Engineer: What surface of the target does the binder cover?

Analyst: It covers a largely nonpolar helical patch and the neighboring loops, some of them acidic, on an electron transport SCO1/SenC-like protein from Marinobacter. All structures and binding outcomes here are computed predictions, not laboratory measurements.

Engineer: The target sequence is: MMPSLLNNSGFYGMAIDEPGENLTGYQPPQNGLSVIFFGYRQCGTVCPVQLVNLMELSQLLDGAEVEFLFVTLDPENDTPEVLGQTMESLGKAFRFYRPETHRAAQKLASTYNDFAVKQRSSEDDLIAHSAHLHVVTGEFRRRLVYTTPDLNLKLVEQDLRRLLKDKNSESSI

The starting 75-residue minibinder is: NPPPPDAPIPERLRAARERFIRRVRRILRNGAAVLAYASAKGVSEAGLRFARNWHFGYIRFRRARYLRRRREILA

Backbone model:
């Protein structure tokens, strides 16, 4: 796939229409979207790159019904206090979700086809994960996936605004 | 590999410090790479500050764990 080209659906991201796994205790905006990212605080490589993208994207989408959800892959180290401080530094549109265990977090990521594989390495970069962005509706319908941190954020913004417009004019056929 | 729990205290302290220093060096190397990438991409000053603070916070976390381990060895 050529990531700089729009697909046949006219979306920049990978357009899909699949059910997503519900997150107990979290509800996406009913008339909006959630952008779900699986990561962890002690990730020093792909996480900060994608989180910077999400910060920039949140500024482009200020005022839109888009929420950004950080799902931790490392709940033992990512306490609610740590996650809360992280969300505050990211911005007002950011929320966190903390599965009960690392194994539950990995299972959840896999249901979104996001790969969170622990790698044994000589030196500890401890969870290899794909760092995809998953766009879901208020009903947890998966609509878009972005599979690289190297994104054109204006095109991502356009994708999300197109989805928001579609929801507002939705017809049930 | 950590020394055995019955190794002499100076050996256990040195090993704990060496593990901490190696971890900090790796965090700094990765952080420099992330900041260089973000800068080349034209990320806002707020985004660069977030990325910088991310790596410093990670170092603070590792320092706290190292100090806790040091206290355990000396107890």
């Amino acid at each position: 796939m050529m990531p700089s080209l729009l697909n046949n659906s006219g979306f920049y991201g990978m357009a899909i229409d699949e059910p997503g796994e519900n997150l107990t205790g979290y509800q996406p905006p009913q008339n909006g979207l959630s952008v779900i990212f699986f990561g962890y605080r002690q990730c020093g490589t792909v996480c900060p790159v994608q989180l910077v993208n999400l910060m920039e994207l949140s500024q482009l989408l200020d005022g839109a019904e888009v929420e950004f959800l950080f799902v931790t892959l490392d709940p033992e180290n990512d306490t609610p206090e740590v996650l809360g401080q992280t969300m505050e530094s990211l911005g007002k549109a950011f929320r966190f979700y903390r599965p009960e265990t690392h194994r539950a977090a990995q299972k959840l990521a896999s249901t979104y086809n996001d790969f969170a594989v622990k790698q044994r390495s000589s030196e500890d970069d401890l969870i290899a994960h794909s760092a995809h962005l998953h766009v879901v509706t208020g009903e947890f319908r998966r609509r878009l996936v972005y599979t690289t941190p190297d994104l054109n954020l204006k095109l991502v913004e356009q994708d999300l605004r197109r989805l928001l417009k579609d929801k507002n004019s939705e017809s049930s056929i | 590999n950590p020394p055995p729990p019955d190794a002499p205290i100076p050996e256990r302290l040195r090993a704990a410090r060496e593990r901490f220093i190696r971890r900090v060096r790796r965090i700094l190397r990765n952080g420099a790479a992330v900041l260089a990438y973000a800068s080349a991409k034209g990320v806002s000053e707020a985004g660069l500050r977030f990325a910088r603070n991310w790596h410093f916070g990670y170092i603070r976390f590792r320092r706290a764990r190292y100090l806790r381990r040091r206290r355990e060895i000396l107890a």

The first step combines R23N and N30E in the binder's first helix with R65K in its second. What happens?

Analyst: Predicted affinity increases greatly, and this becomes the current lead. N23 hydrogen bonds to target D124 in place of arginine's salt bridge, and binder R26 also loses its bridge there. E30 extends the packing from target T45 to G44, while K65 gains a salt bridge with target D125. The loops seem better matched, but this step cannot apportion credit among the mutations.

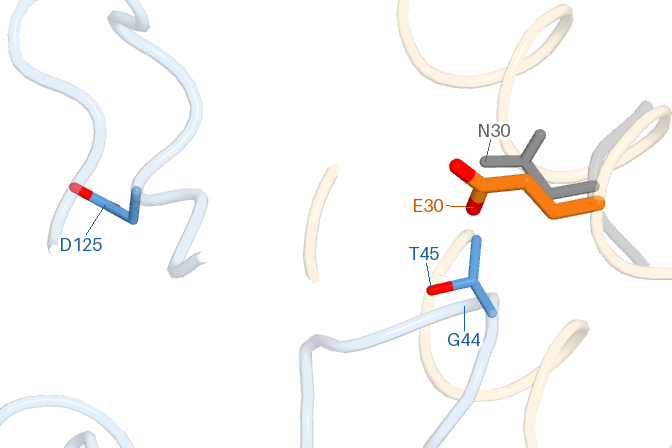
N30E beside target G44, T45 and D125, with the old side chain gray, the new one orange and target residues blue. These views use one predicted model apiece and draw its polar contacts as dashes; the text follows the consensus of the predictions, so the two can differ.

Engineer: What does H55Y, in the second helix, do to that lead?

Analyst: It ranks about the same and is not kept. Like histidine, tyrosine hydrogen bonds to the backbone of target G44 and rests against G44 and P48. Either polar aromatic ring appears to serve.

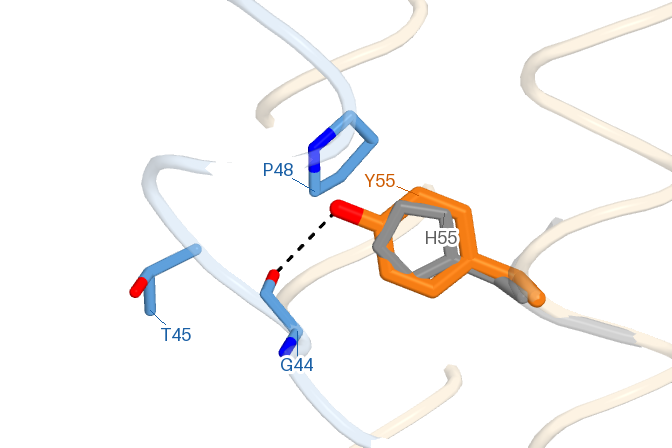
H55Y near target G44, T45 and P48.

Engineer: And F61S, farther along that helix?

Analyst: It is a poorer predicted binder. Phenylalanine lies against target Q42 and N77, whereas serine offers only a hydrogen bond to Q42. That bond probably cannot repay the loss of buried surface.

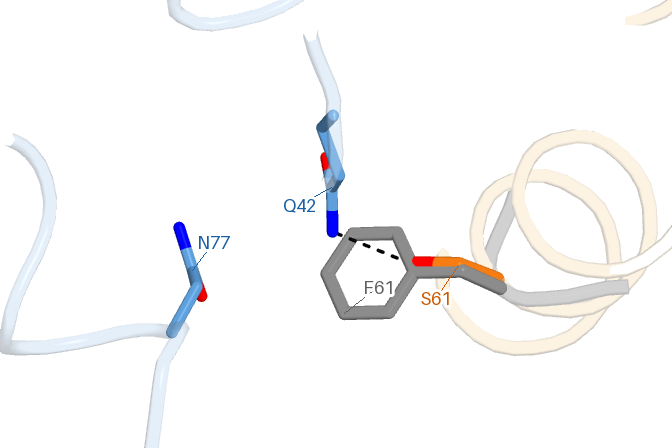
F61S with target Q42 and N77.

Engineer: How does F50Y, also in the second helix, fare?

Analyst: It ranks far worse. Phenylalanine nestles among target L51, M55, S89 and L90. Tyrosine leaves S89 and reaches P48 and V52, while binder Y37 and K41 lose their links to target D150. A hydroxyl is costly to bury in nonpolar surroundings, and accommodating it may shift the binder.

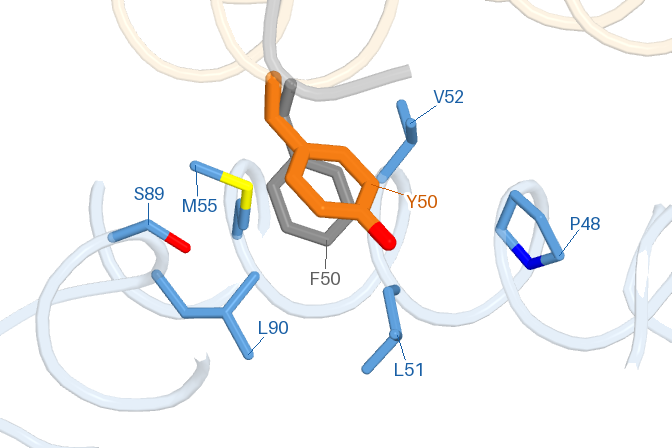
F50Y among target P48, L51, V52, M55, S89 and L90.

Engineer: What about Y37A, F50S and F61Y together?

Analyst: By the model, this variant is far less likely to bind. It has no reliable placement on the target, so its contacts are unknown. The mutations remove the F50 ring and the Y37 side chain, which touches target V49 and hydrogen bonds to D150. Lost aromatic packing is a plausible cause, though F61Y may also contribute.

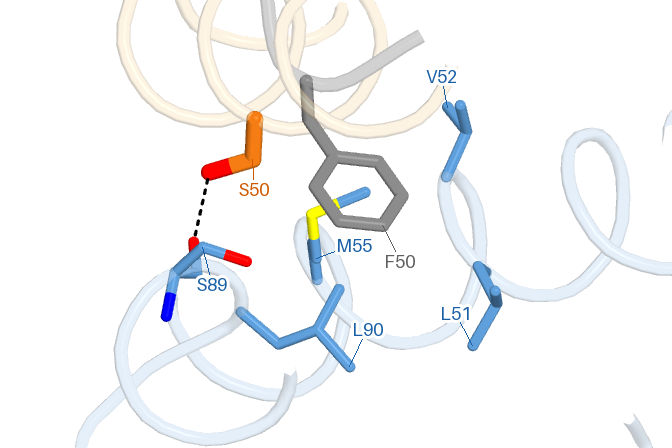
F50S with target L51, V52, M55, S89 and L90.

Engineer: The next step makes R19V, N23W and F50A. What is the result?

Analyst: It underperforms badly in silico, and no convincing bound arrangement emerges. In the current lead, R19 pairs with target E123, N23 bonds to target D124, and F50 covers the nonpolar patch. Both regions are altered at once, so no single mutation takes the blame.

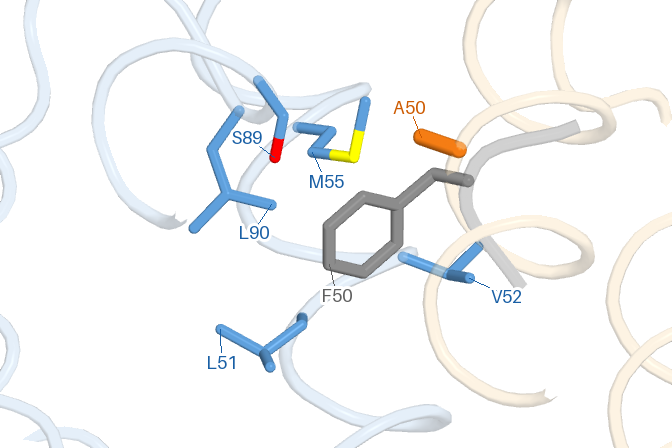
F50A near target L51, V52, M55, S89 and L90.

Engineer: And F50I alone?

Analyst: Predicted affinity decreases sharply. Isoleucine still meets target M55 and L90 but misses L51 and S89. Being hydrophobic is apparently not enough: a short, branched side chain does not span the site as a flat ring does.

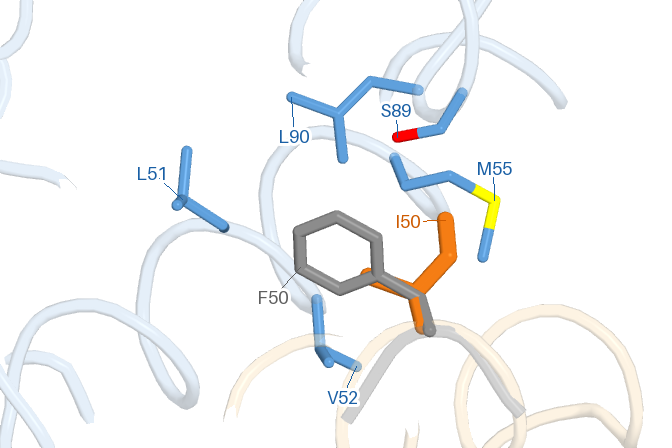
F50I beside target L51, V52, M55, S89 and L90.

Engineer: How do E30Y, G57K and R62K compare with the current lead?

Analyst: The combination ranks worse. Y30 covers target G44 and T45 much as glutamate does, and K57 adds contact with target R41. However, K62 lacks arginine's hydrogen bond to the target D124 backbone, and binder K65 loses its salt bridge. Those losses, or placing lysine beside a positive arginine, may outweigh the added packing.

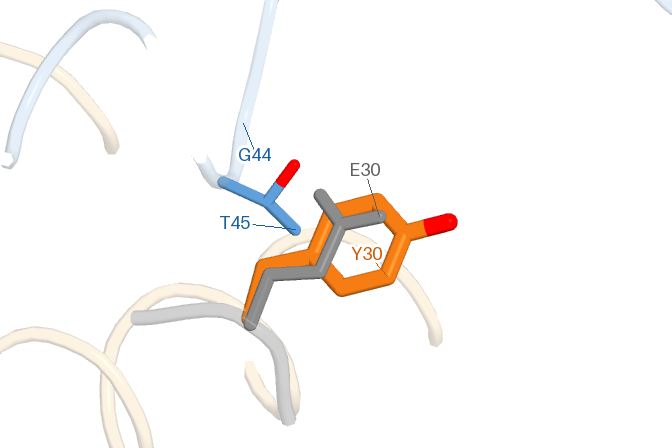
E30Y with target G44 and T45.

Engineer: What follows from K41Y, F50M and W54M?

Analyst: The result is a much poorer predicted binder, with no dependable docking geometry. In the current lead, K41 pairs with target D150, while W54 lies against target Y40, R41, P48 and L51 and hydrogen bonds to the C43 backbone. Flexible methionines may replace broad rings poorly, but the lost charge could matter too.

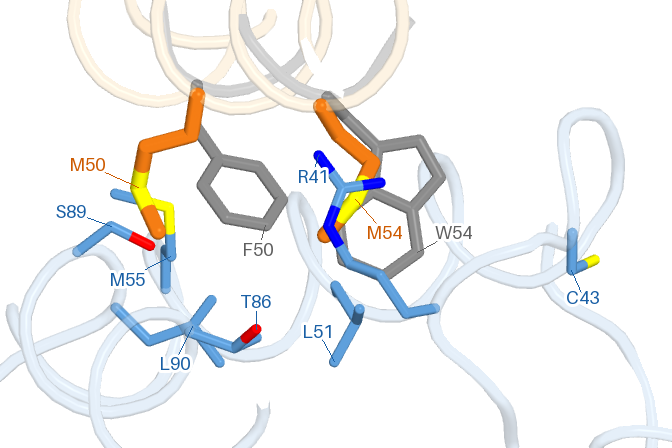
W54M and F50M, laid onto the earlier design's pose, with target R41, C43, L51, M55, T86, S89 and L90.

Engineer: And N23I with F50R and A51V?

Analyst: It ranks far worse, and the prediction cannot settle where the binder sits. Isoleucine cannot make N23's hydrogen bond, arginine brings charge to the nonpolar F50 site, and valine adds bulk near target V52. Any of these could contribute.

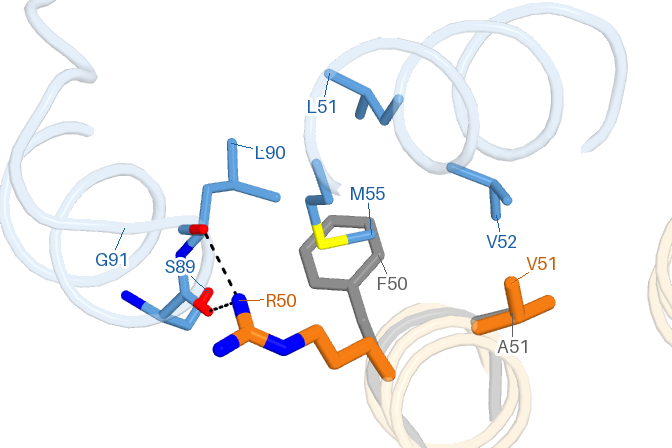
F50R and A51V near target L51, V52, M55, S89, L90 and G91.

Engineer: What do R19D, R26N and N53R do?

Analyst: Predicted affinity decreases greatly. R19's salt bridge with target E123 and R26's contact with target L126 disappear, while R53 only grazes the target. Binder R62 and K65 also let go of target D124 and D125. Making the first helix less positive probably suits this acidic loop poorly.

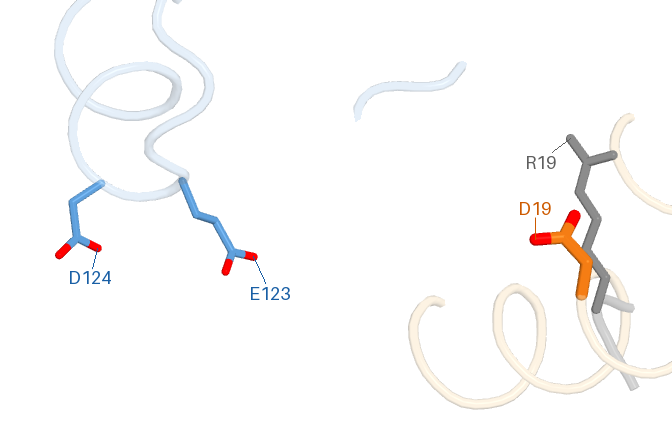
R19D with target E123 and D124.

Engineer: How about P8T, E30Q and V34A?

Analyst: That variant is much less likely to bind, by the model. Binder position 8 lies in a loop without stable target contact, and Q30 retains the packing against target G44 and T45. Valine 34 sits against target P48 and V49, but alanine merely brushes V49. That makes V34A the likeliest cause, though it is not isolated.

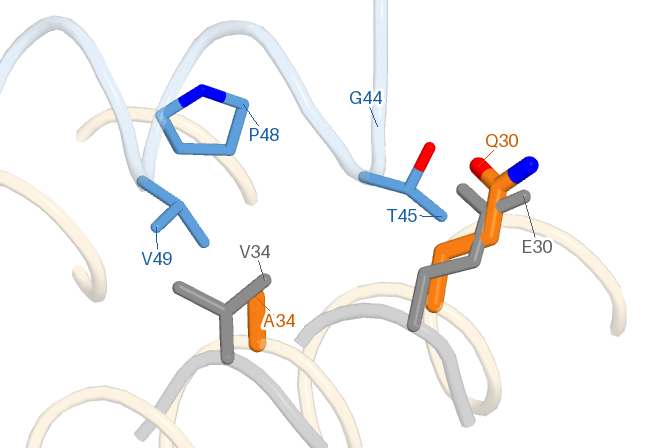
V34A and E30Q beside target G44, T45, P48 and V49.

Engineer: What if N23R restores the starting residue?

Analyst: It underperforms in silico. Arginine engages target E123 instead of D124, and binder R62 and K65 lose their bonds to that loop. The shorter asparagine seems to fit better despite lacking a positive charge, which suggests it supplies part of the first step's gain.

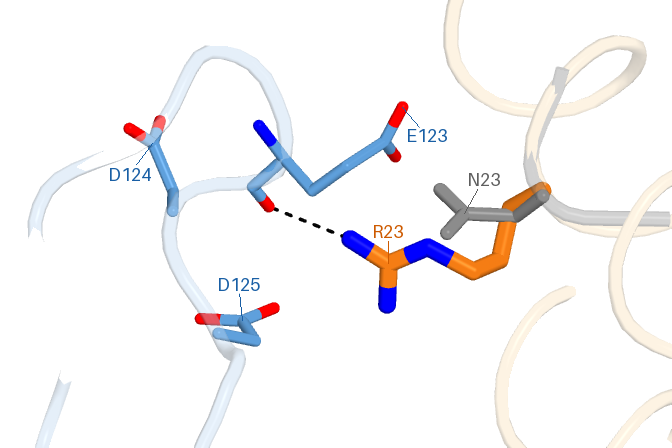
N23R near target E123, D124 and D125.

Engineer: And R19F, R26K and F61I?

Analyst: Predicted affinity is about unchanged, so the current lead stays. F19 touches target E123 without a salt bridge, K26 leaves target L126, and I61 keeps contact with target Q42. The R62 and K65 bonds vanish here too, so their loss need not be costly. The contacts do not readily explain this tolerance.

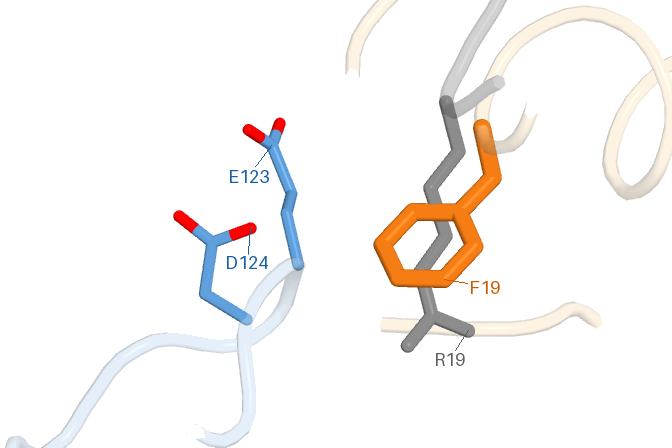
R19F beside target E123 and D124.

Engineer: What does W54Q do by itself?

Analyst: It ranks far worse. Glutamine only skims target L51, giving up tryptophan's broad packing and its bonds to the target R41 and C43 backbones. The binder's neighboring H55 also loses its contacts. The large ring probably both fills this site and steadies its neighbor.

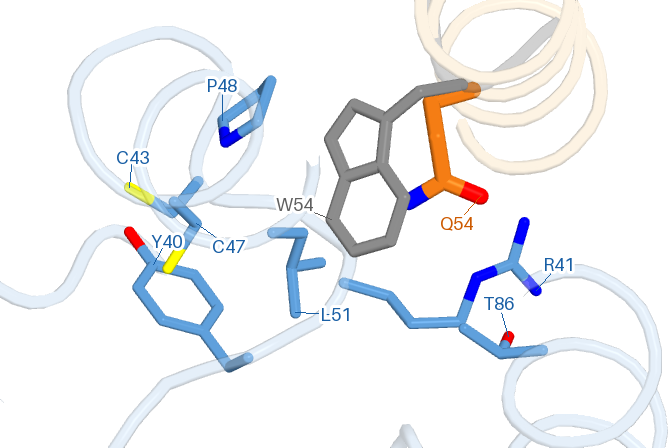
W54Q among target Y40, R41, C43, C47, P48, L51 and T86.

Engineer: How does V34I, in the first helix, turn out?

Analyst: It is a far poorer predicted binder. Isoleucine keeps target V49 but trades P48 for T45. Binder E30 loses its packing, and H55 its hydrogen bond to target G44. Even one extra carbon may wedge these surfaces apart.

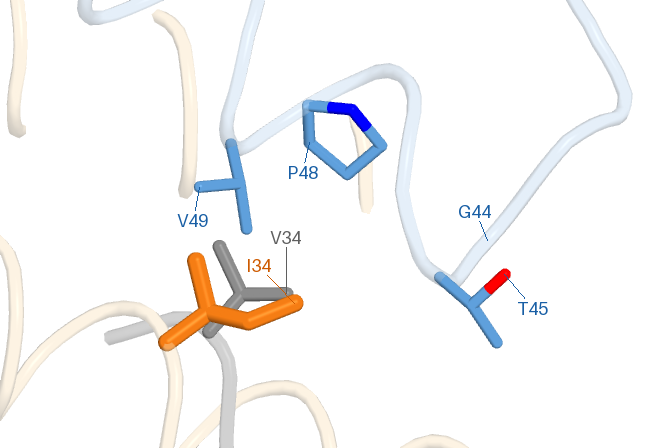
V34I with target G44, T45, P48 and V49.

Engineer: And H55Q?

Analyst: Predicted affinity decreases. Histidine bonds to target G44 and rests on G44 and P48, whereas glutamine makes no lasting contact. Since tyrosine is tolerated, a ring seems to matter beyond hydrogen bonding ability alone.

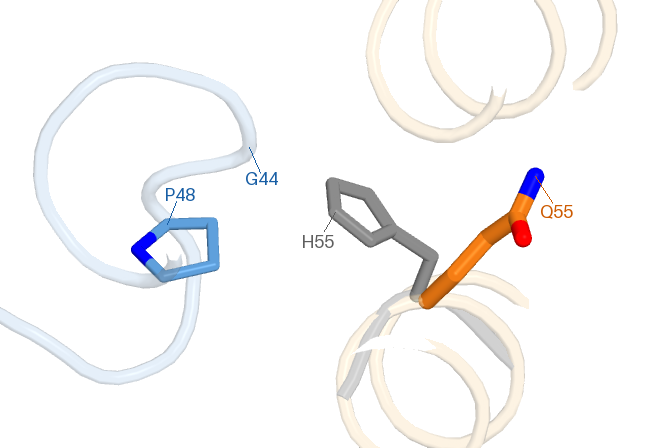
H55Q near target G44 and P48.

Engineer: What about A38L, in the first helix?

Analyst: It outperforms the current lead in silico and replaces it. Alanine makes no stable target contact, while leucine reaches target V52, probably extending the buried nonpolar surface. Binder F61 also shifts from target N77 to R41 and V82.

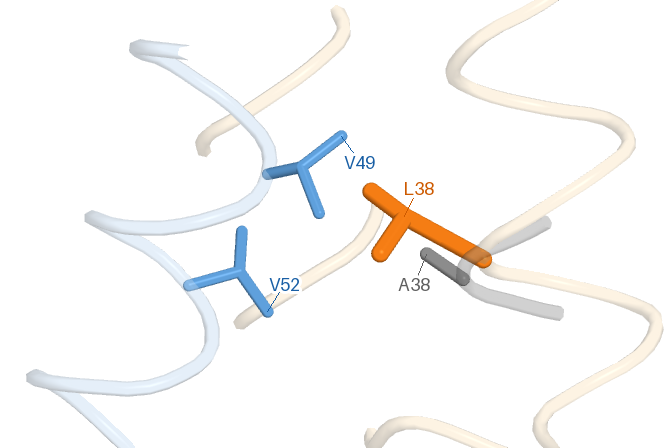
A38L beside target V49 and V52.

Engineer: Which design is best overall?

Analyst: The one carrying R23N, N30E, A38L and R65K. It ranks far better than the start, and its interface is predicted with confidence.

Its sequence is: NPPPPDAPIPERLRAARERFIRNVRRILREGAAVLAYLSAKGVSEAGLRFARNWHFGYIRFRRAKYLRRRREILA

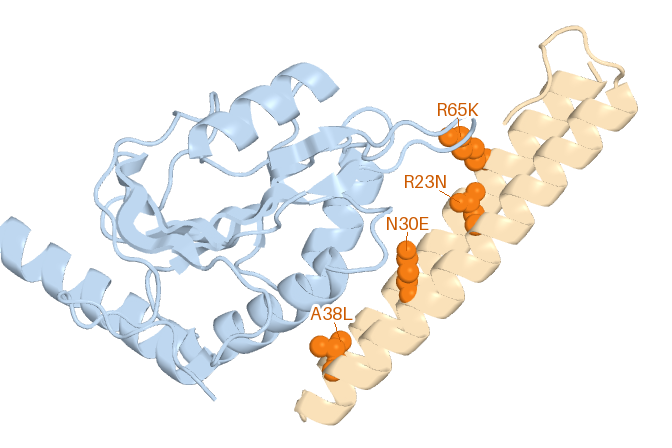
The final complex, with the target pale blue, the binder pale orange and side chains that differ from the start as orange spheres.

Engineer: What does this target want from a binder?

Analyst: The predictions favor a closely fitted nonpolar center: F50 against target L51, M55 and L90, and W54 against target Y40, R41 and P48. Size appears to matter site by site, with valine at binder position 34 and the longer leucine at 38 to reach target V52. They also favor a polar ring at 55 and, more tentatively, a sizable hydrophobic side chain at 61.

Facing the target's acidic loop, asparagine is preferred to arginine at binder position 23. Positive side chains nearby form salt bridges, though not all appear necessary. The predictions argue against replacing F50 or W54, enlarging V34 or putting serine at 61, and probably against shrinking V34 or bringing negative charge toward target E123 and D124.